# Side-chain substitutions in a minibinder against a Salana multivorans SH3 domain-containing protein

The target was the histone acetyltransferase Rv0428c-like SH3 domain-containing protein from Salana multivorans.

Target sequence: MERLQLGERVVIRYRLPNDTSDGLGPSLSDALGRLVELRPDAVVVQTRRGPVTIPHDAILLVKRVPPPPPPRGRTRPVDPPRPLA

Starting binder sequence: MSIEEALRMLDKAKTYREMAYYMAVLKNEFKREGITREEMEIVYRVLEKLMKENRRNPNVMVLIMDLIMVLEKRGADMELIQMLYDLFEEYAQ

Co-folded model of the target and the binder:
Amino acid sequence: MERLQLGERVVIRYRLPNDTSDGLGPSLSDALGRLVELRPDAVVVQTRRGPVTIPHDAILLVKRVPPPPPPRGRTRPVDPPRPLA
Amino acid sequence: MSIEEALRMLDKAKTYREMAYYMAVLKNEFKREGITREEMEIVYRVLEKLMKENRRNPNVMVLIMDLIMVLEKRGADMELIQMLYDLFEEYAQ
């Protein structure tokens, strides 16, 4: 049992169709967002650029994304590194 | 090839073939050695620059997720992994 639930934040890596309109595009893509629909034949992930419908037979990988850690110094610059030279 | 050198070459790449080559080099270095925070700061800046300049090359987005997965498999510091998630989400399709 997959244990994925609606509303979970996921990454789904999926195979792109054999569309070569740009000629140099990748054969796969990743959808990051909330799982908003589970169909028998597909899932829908709501990404920042809109929903992405992914057929089950195109899925290469599904992973959960942990929530971001609480902000701790996020508003300040990363501490400067030691000189590299 | 060091991570810094691979990033410099990726930043300079003029063809898809060159980009693909140096992306593969970068992934292999992450697999073999992992990454320090100092190196990740450089990675972040270069990948962010590439995303700002070339949003039509989705291969950089795939690279970012590949690097996330490599780091997760190695058990890298979550703060470093989160830097890459933040970058991915900022420029996601």
């Amino acid at each position: 049992m997959e244990r994925l639930q609606l509303g979970e934040r996921v990454v789904i890596r999926y195979r792109l169709p054999n569309d070569t309109s740009d000629g140099l595009g990748p054969s796969l893509s990743d959808a990051l967002g909330r799982l908003v629909e589970l169909r028998p034949d597909a899932v829908v992930v709501q990404t920042r650029r809109g929903p992405v419908t992914i057929p089950h037979d195109a899925i290469l990988l599904v992973k959960r994304v942990p929530p971001p850690p609480p902000p701790r110094g996020r508003t300040r610059p990363v501490d400067p590194p030691r000189p590299l030279a | 090839m060091s991570i810094e050198e691979a990033l410099r070459m990726l930043d300079k790449a003029k063809t898809y073939r060159e980009m693909a080559y140096y992306m593969a080099v970068l992934k292999n270095e992450f697999k073999r050695e992992g990454i320090t925070r100092e190196e990740m700061e450089i990675v972040y800046r270069v990948l962010e620059k590439l995303m700002k300049e070339n949003r039509r090359n989705p291969n950089v987005m795939v690279l970012i997720m590949d690097l996330i997965m490599v780091l997760e498999k190695r058990g890298a510091d979550m703060e470093l992994i989160q830097m890459l998630y933040d970058l991915f989400e900022e420029y996601a399709q």

All structures and effects on binding described here were computed from models of the complex, not measured.

## 1. Positions 43, 58, 62 and 82

Changing binder valine 43 to leucine, proline 58 to leucine, valine 62 to glutamate and glutamine 82 to glutamate was predicted to destabilize the complex severely. No reliable binding mode emerged. In the starting design, the initial reference, Val43 had no regular target partner, Pro58 lay against target Pro26, Val62 against Pro26 and Leu28, and Gln82 against Pro68 and Pro69. Introducing charge at nonpolar contacts may have been costly, but the four effects could not be separated.

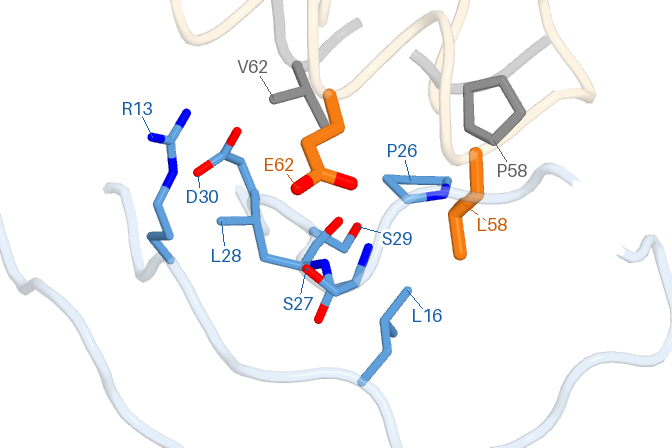
Valine 62 to glutamate and proline 58 to leucine on the earlier pose near target Pro26 and Leu28, with old side chains gray, new ones orange and target residues blue. These views use one predicted model apiece and draw its polar contacts as dashes; the description keeps to bonds found in a majority of the models.

## 2. Position 13

The calculation disfavored alanine 13 to serine. Neither side chain in this binder loop engaged the target consistently. The binder moved, but the contacts did not explain the loss.

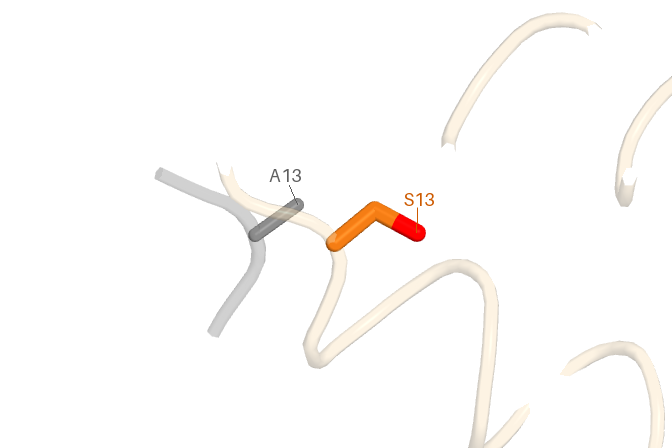
Alanine 13 to serine, with no target residue near enough to show.

## 3. Position 72

Glutamate 72 to glutamine was strongly disfavored, leaving the binder's placement uncertain. From helix 4, Glu72 had formed a salt bridge with target Lys63. Glutamine has nearly the same shape and can still hydrogen-bond, so the missing negative charge was the likely cause.

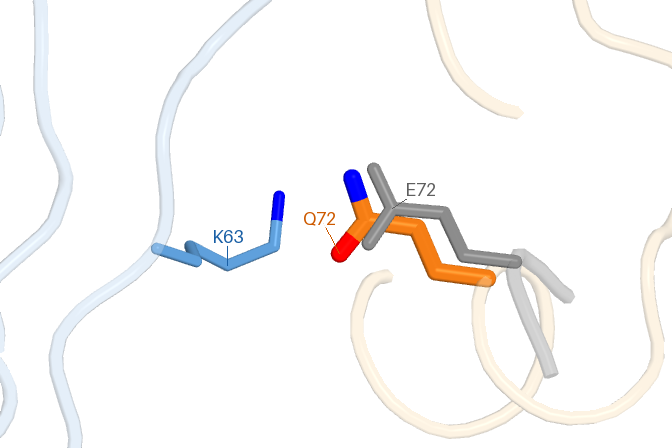
Glutamate 72 to glutamine on the earlier pose, beside target Lys63.

## 4. Position 37

Arginine 37 to leucine left predicted stability essentially unchanged. Arg37, in helix 3, had no lasting target contact. In a shifted pose, leucine rested on target Pro77, and binder Ile35 gained packing and backbone hydrogen bonds with target Asp79. These additions brought no net advantage, and arginine was retained.

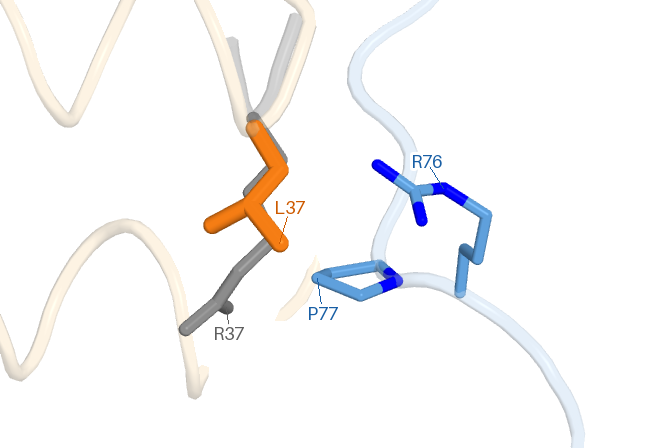
Arginine 37 to leucine, near target Arg76 and Pro77.

## 5. Position 37 again

The calculation was indifferent to arginine 37 to phenylalanine. The ring found no regular partner, although the binder shifted so that its Met78 met target Pro66 and its Tyr85 met target Leu32. Position 37 appeared permissive, and the reference stood.

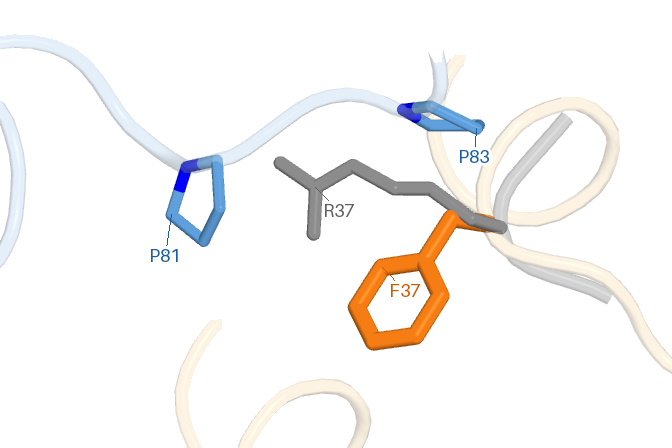
Arginine 37 to phenylalanine, near target Pro81 and Pro83.

## 6. Position 89

Glutamate 89 to arginine was predicted to destabilize the complex greatly, and no dependable pose was found. Glu89, in helix 5, had paired with target Arg9, packed against Leu32 and made a backbone hydrogen bond to Arg48. Reversing its charge beside two arginines probably turned attraction into repulsion.

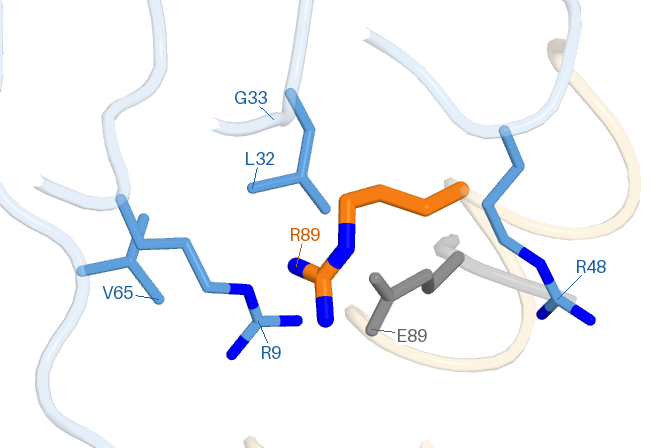
Glutamate 89 to arginine on the earlier pose, among target Arg9, Leu32 and Arg48.

## 7. Position 93

Glutamine 93 to leucine was disfavored by the calculation. The binder's terminal glutamine had only grazed target Thr47 and Arg49. With leucine, the pose shifted and a backbone hydrogen bond to Thr47 formed, so the local contacts offered no clear reason for the decline.

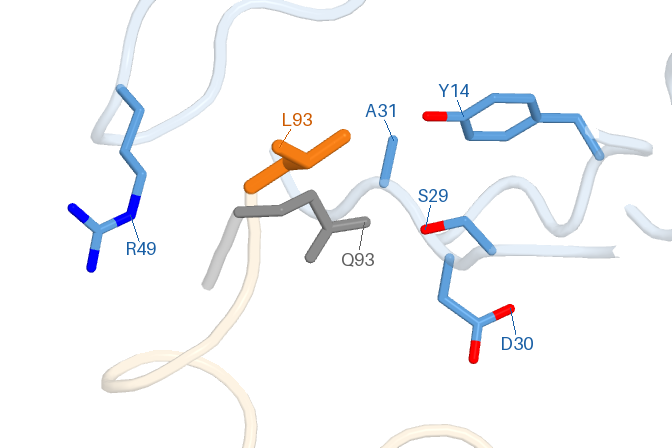
Glutamine 93 to leucine, near target Asp30 and Arg49.

## 8. Position 79

Glutamate 79 to glutamine was predicted to stabilize the complex, and this design became the reference. Glu79, in helix 5, had lacked a consistent partner, whereas glutamine hydrogen-bonded to target Arg76 in a shifted pose. That bond may have helped. Binder Met78 and Tyr85 also gained packing on target Pro66 and Leu32, but the same contacts had brought no benefit in design 5.

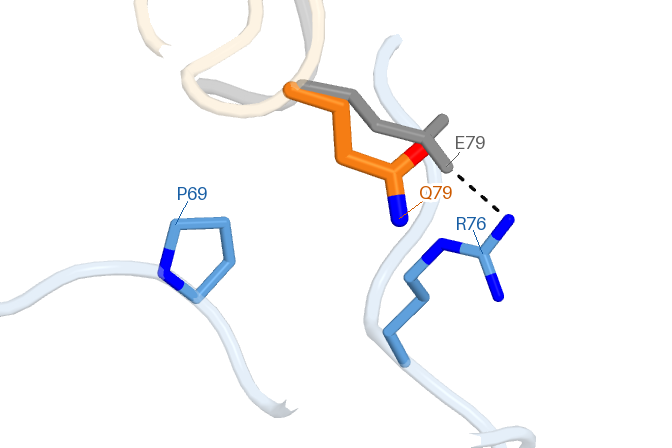
Glutamate 79 to glutamine, near target Pro69 and Arg76.

## 9. Position 70

The calculation favored valine 70 to phenylalanine, which joined Gln79 in a new reference. Neither residue at this helix 4 position made a persistent target contact. As the pose shifted, binder Gln82 left target Pro68, packed on Pro66 and hydrogen-bonded to the Pro67 backbone, while binder Met78 lost Pro66. The larger side chain may have acted indirectly, by adjusting how the binder's helices sat together.

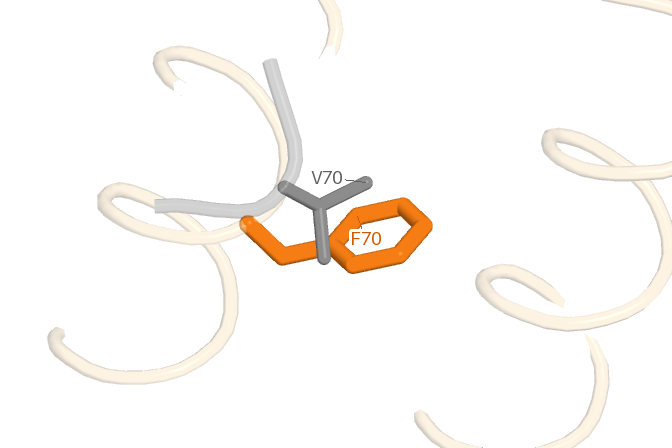
Valine 70 to phenylalanine, with no target residue within drawing range.

## 10. Position 89 again

A large destabilization was predicted for glutamate 89 to asparagine, with no credible binding mode. In the reference, Glu89 formed salt bridges to both target Arg9 and Arg48 and packed on Leu32. Asparagine is shorter and neutral. Together with design 6, this suggested that avoiding repulsion was insufficient, and that the site needed glutamate's charge, its reach, or both.

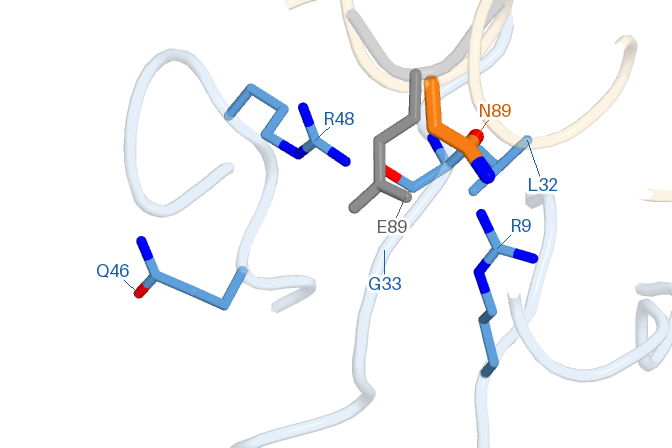
Glutamate 89 to asparagine on the earlier pose, among target Arg9, Leu32 and Arg48.

## 11. Positions 41, 45, 80 and 82

Glutamate 41 to leucine, arginine 45 to methionine, leucine 80 to methionine and glutamine 82 to lysine together made little predicted difference and were not kept. Of the first three positions, only Arg45 had brushed the target, at Ala85, and none held a contact afterward. Lys82 preserved packing on target Pro66 but lost the hydrogen bond to Pro67, suggesting that this bond was dispensable. The pose shifted, and binder Glu72 also lost contact with Pro66.

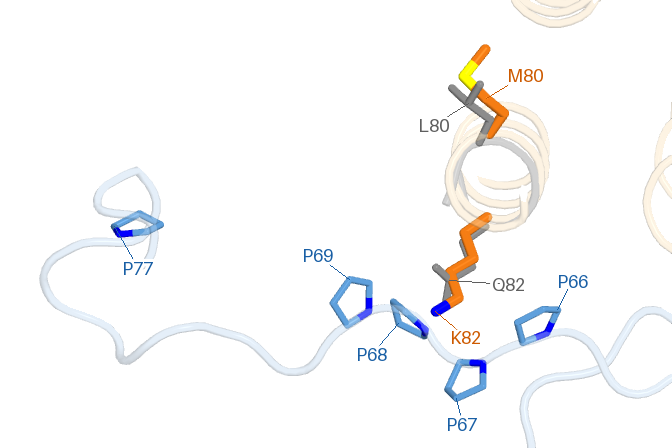
Glutamine 82 to lysine and leucine 80 to methionine, near target Pro66 to Pro69.

## 12. Positions 42, 81, 86 and 87

The combination of isoleucine 42 to glutamine, isoleucine 81 to phenylalanine, aspartate 86 to glutamine and leucine 87 to glutamine was heavily disfavored. The binder could not be placed reliably. Asp86 had formed a salt bridge with target Arg9, and Ile81 had skimmed Pro66. Ile42 and Leu87 had no regular target partners, so making them polar may have disturbed the binder's own packing, though no single cause was isolated.

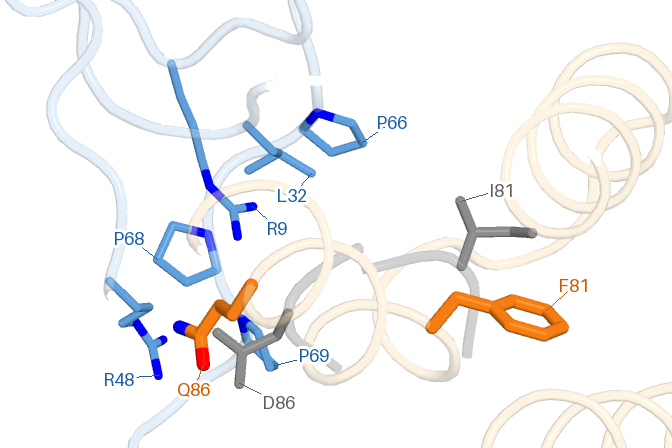
Aspartate 86 to glutamine and isoleucine 81 to phenylalanine on the earlier pose, near target Arg9 and Pro66.

## 13. Positions 9, 27, 58 and 93

Methionine 9 to leucine, lysine 27 to arginine, proline 58 to serine and glutamine 93 to methionine were together predicted to stabilize the complex. All four entered the reference. Pro58, early in helix 4, had packed on target Leu16 and Ser29. Serine kept the Ser29 contact and hydrogen-bonded to the backbone of Leu28, something proline, lacking a donor, cannot do. Binder positions 9 and 27 still had no stable target contacts, and position 93 still only grazed target Arg49. The new bond was a plausible contributor, but serine was not tested alone.

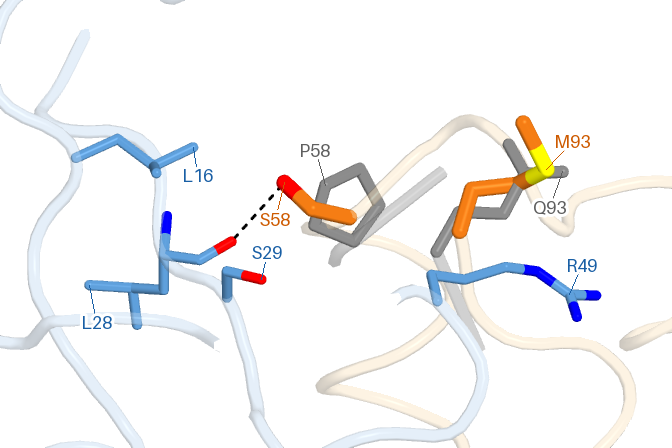
Proline 58 to serine and glutamine 93 to methionine, with target Leu16, Leu28, Ser29 and Arg49.

## 14. Position 92

Alanine 92 to asparagine was neither favored nor disfavored. Near the binder's C terminus, a glancing contact with target Arg49 gave way to a hydrogen bond with the Asp30 backbone. Such a bond may merely repay the cost of displacing water. Alanine stayed.

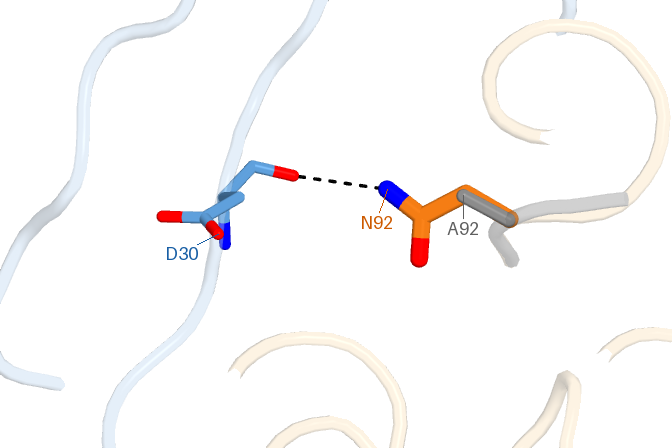
Alanine 92 to asparagine, beside target Asp30.

## 15. Positions 44, 72, 80 and 90

Tyrosine 44 to phenylalanine, glutamate 72 to proline, leucine 80 to glutamine and glutamate 90 to threonine were jointly predicted to destabilize the complex sharply. No trustworthy pose remained. Tyr44 and Leu80 had no consistent target contacts, and Glu90 had made a backbone hydrogen bond to target Arg49. Given design 3, Pro72 was the leading suspect, since it removed the charge facing target Lys63 and could also distort helix 4.

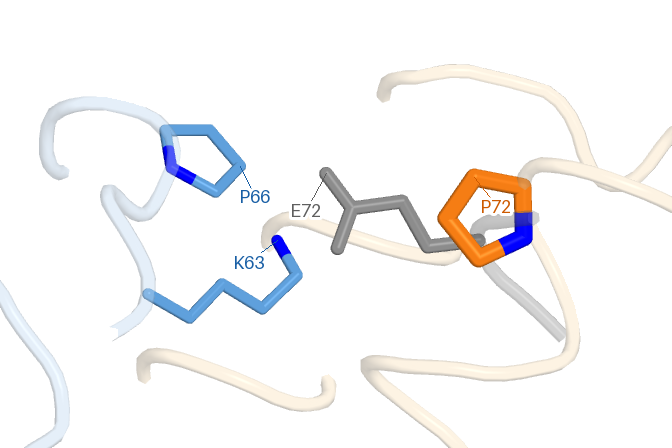
Glutamate 72 to proline on the earlier pose, near target Lys63 and Pro66.

## 16. Positions 59, 82, 86 and 90

The calculation strongly disfavored asparagine 59 to glutamate, glutamine 82 to glutamate, aspartate 86 to asparagine and glutamate 90 to alanine in combination. In a shifted pose, position 59 lost its hydrogen bonds to target Ser27 and the Leu28 backbone, and position 82 moved from Pro66 to Pro69. At position 86, the salt bridge to target Arg9 became a neutral hydrogen bond, and packing on Pro68 and Pro69 disappeared. The backbone bond from position 90 switched from target Arg49 to Arg48. Several of these changes may have shared the cost.

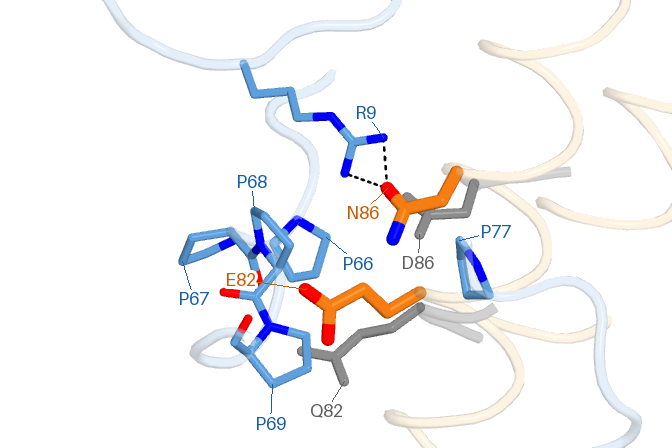
Glutamine 82 to glutamate and aspartate 86 to asparagine, near target Arg9 and Pro66 to Pro69.

## 17. Positions 41, 44, 59 and 86

Predicted stability held about level with glutamate 41 to aspartate, tyrosine 44 to isoleucine, asparagine 59 to serine and aspartate 86 to alanine, so the reference remained. Positions 41 and 44 engaged the target neither before nor after. Ser59 exchanged asparagine's bonds for one to the target Pro26 backbone, Ala86 only brushed Arg9 and Pro69, and binder Val62 lost its packing on target Arg13. The Asp86 salt bridge thus appeared expendable here, and its loss alone probably did not explain designs 12 and 16.

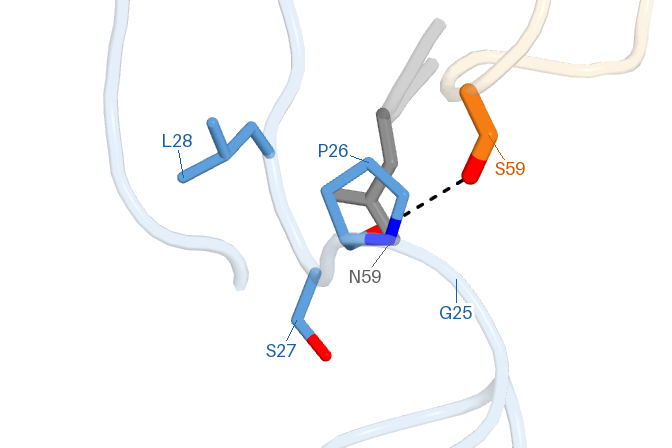
Asparagine 59 to serine, beside target Gly25, Pro26, Ser27 and Leu28.

## 18. Positions 62, 77, 82 and 88

Valine 62 to isoleucine, aspartate 77 to asparagine, glutamine 82 to glutamate and phenylalanine 88 to tyrosine were disfavored as a set. Ile62 kept target Arg13, Ser29 and Asp30 but lost Leu28, and nearby binder Asn59 lost its Ser27 packing and its bond to the Leu28 backbone. Tyr88 kept target Leu32 but lost Asp30, Glu82 only skimmed Pro66 and Pro67, and position 77 still had no partner. Binder Ala92 gained a backbone bond to target Arg49. The bulkier residues at 62 and 88 may have fitted less snugly, although neither was tested separately.

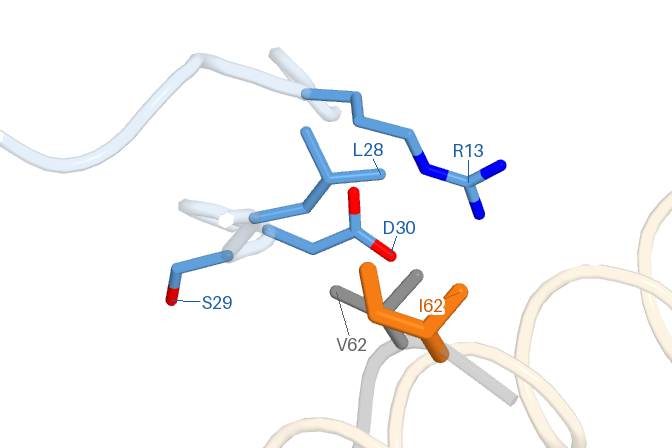
Valine 62 to isoleucine, among target Arg13, Leu28, Ser29 and Asp30.

## What the predictions favored

Design 13 was the best overall, with a confidently modelled interface and a large predicted advantage over the start. It carried Leu9, Arg27, Ser58, Phe70, Gln79 and Met93.

Final binder sequence: MSIEEALRLLDKAKTYREMAYYMAVLRNEFKREGITREEMEIVYRVLEKLMKENRRNSNVMVLIMDLIMFLEKRGADMQLIQMLYDLFEEYAM

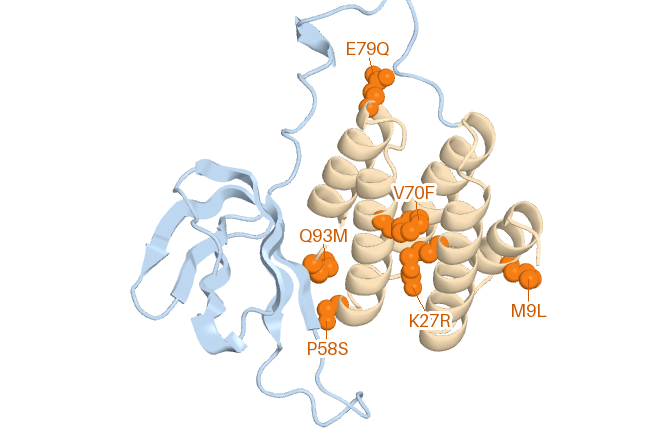
The final complex, with the target pale blue, the binder pale orange and the substituted side chains as orange spheres.

The predictions favored a binder that met the target's basic strand residues with acidic side chains from helices 4 and 5. The evidence was strongest for Glu72 facing target Lys63 and Glu89 facing Arg9 and Arg48. Binder Asp66 also paired with target Arg13 but was never varied, while Asp86 seemed replaceable.

Nonpolar packing filled out the modelled interface: binder Val62 on target Leu28 and its neighbors, Met65 on Val11, Met69 on Leu61, and aromatic Tyr85 and Phe88 on Leu32, with Tyr85 also hydrogen-bonding to Lys63. Small, neutral hydrogen-bonding residues at binder positions 58 and 59 suited the target backbone from Pro26 to Leu28. The favored Gln79 had no target contact in the final model, and Phe70 appeared to act indirectly.

The clearest changes to avoid were removing the charge at binder position 72 and removing or reversing it at 89. Glutamate at 82 and replacements for Val62 appeared only in disfavored designs, though always alongside other substitutions. Extra contacts at peripheral positions such as 37 and 92 brought no predicted gain.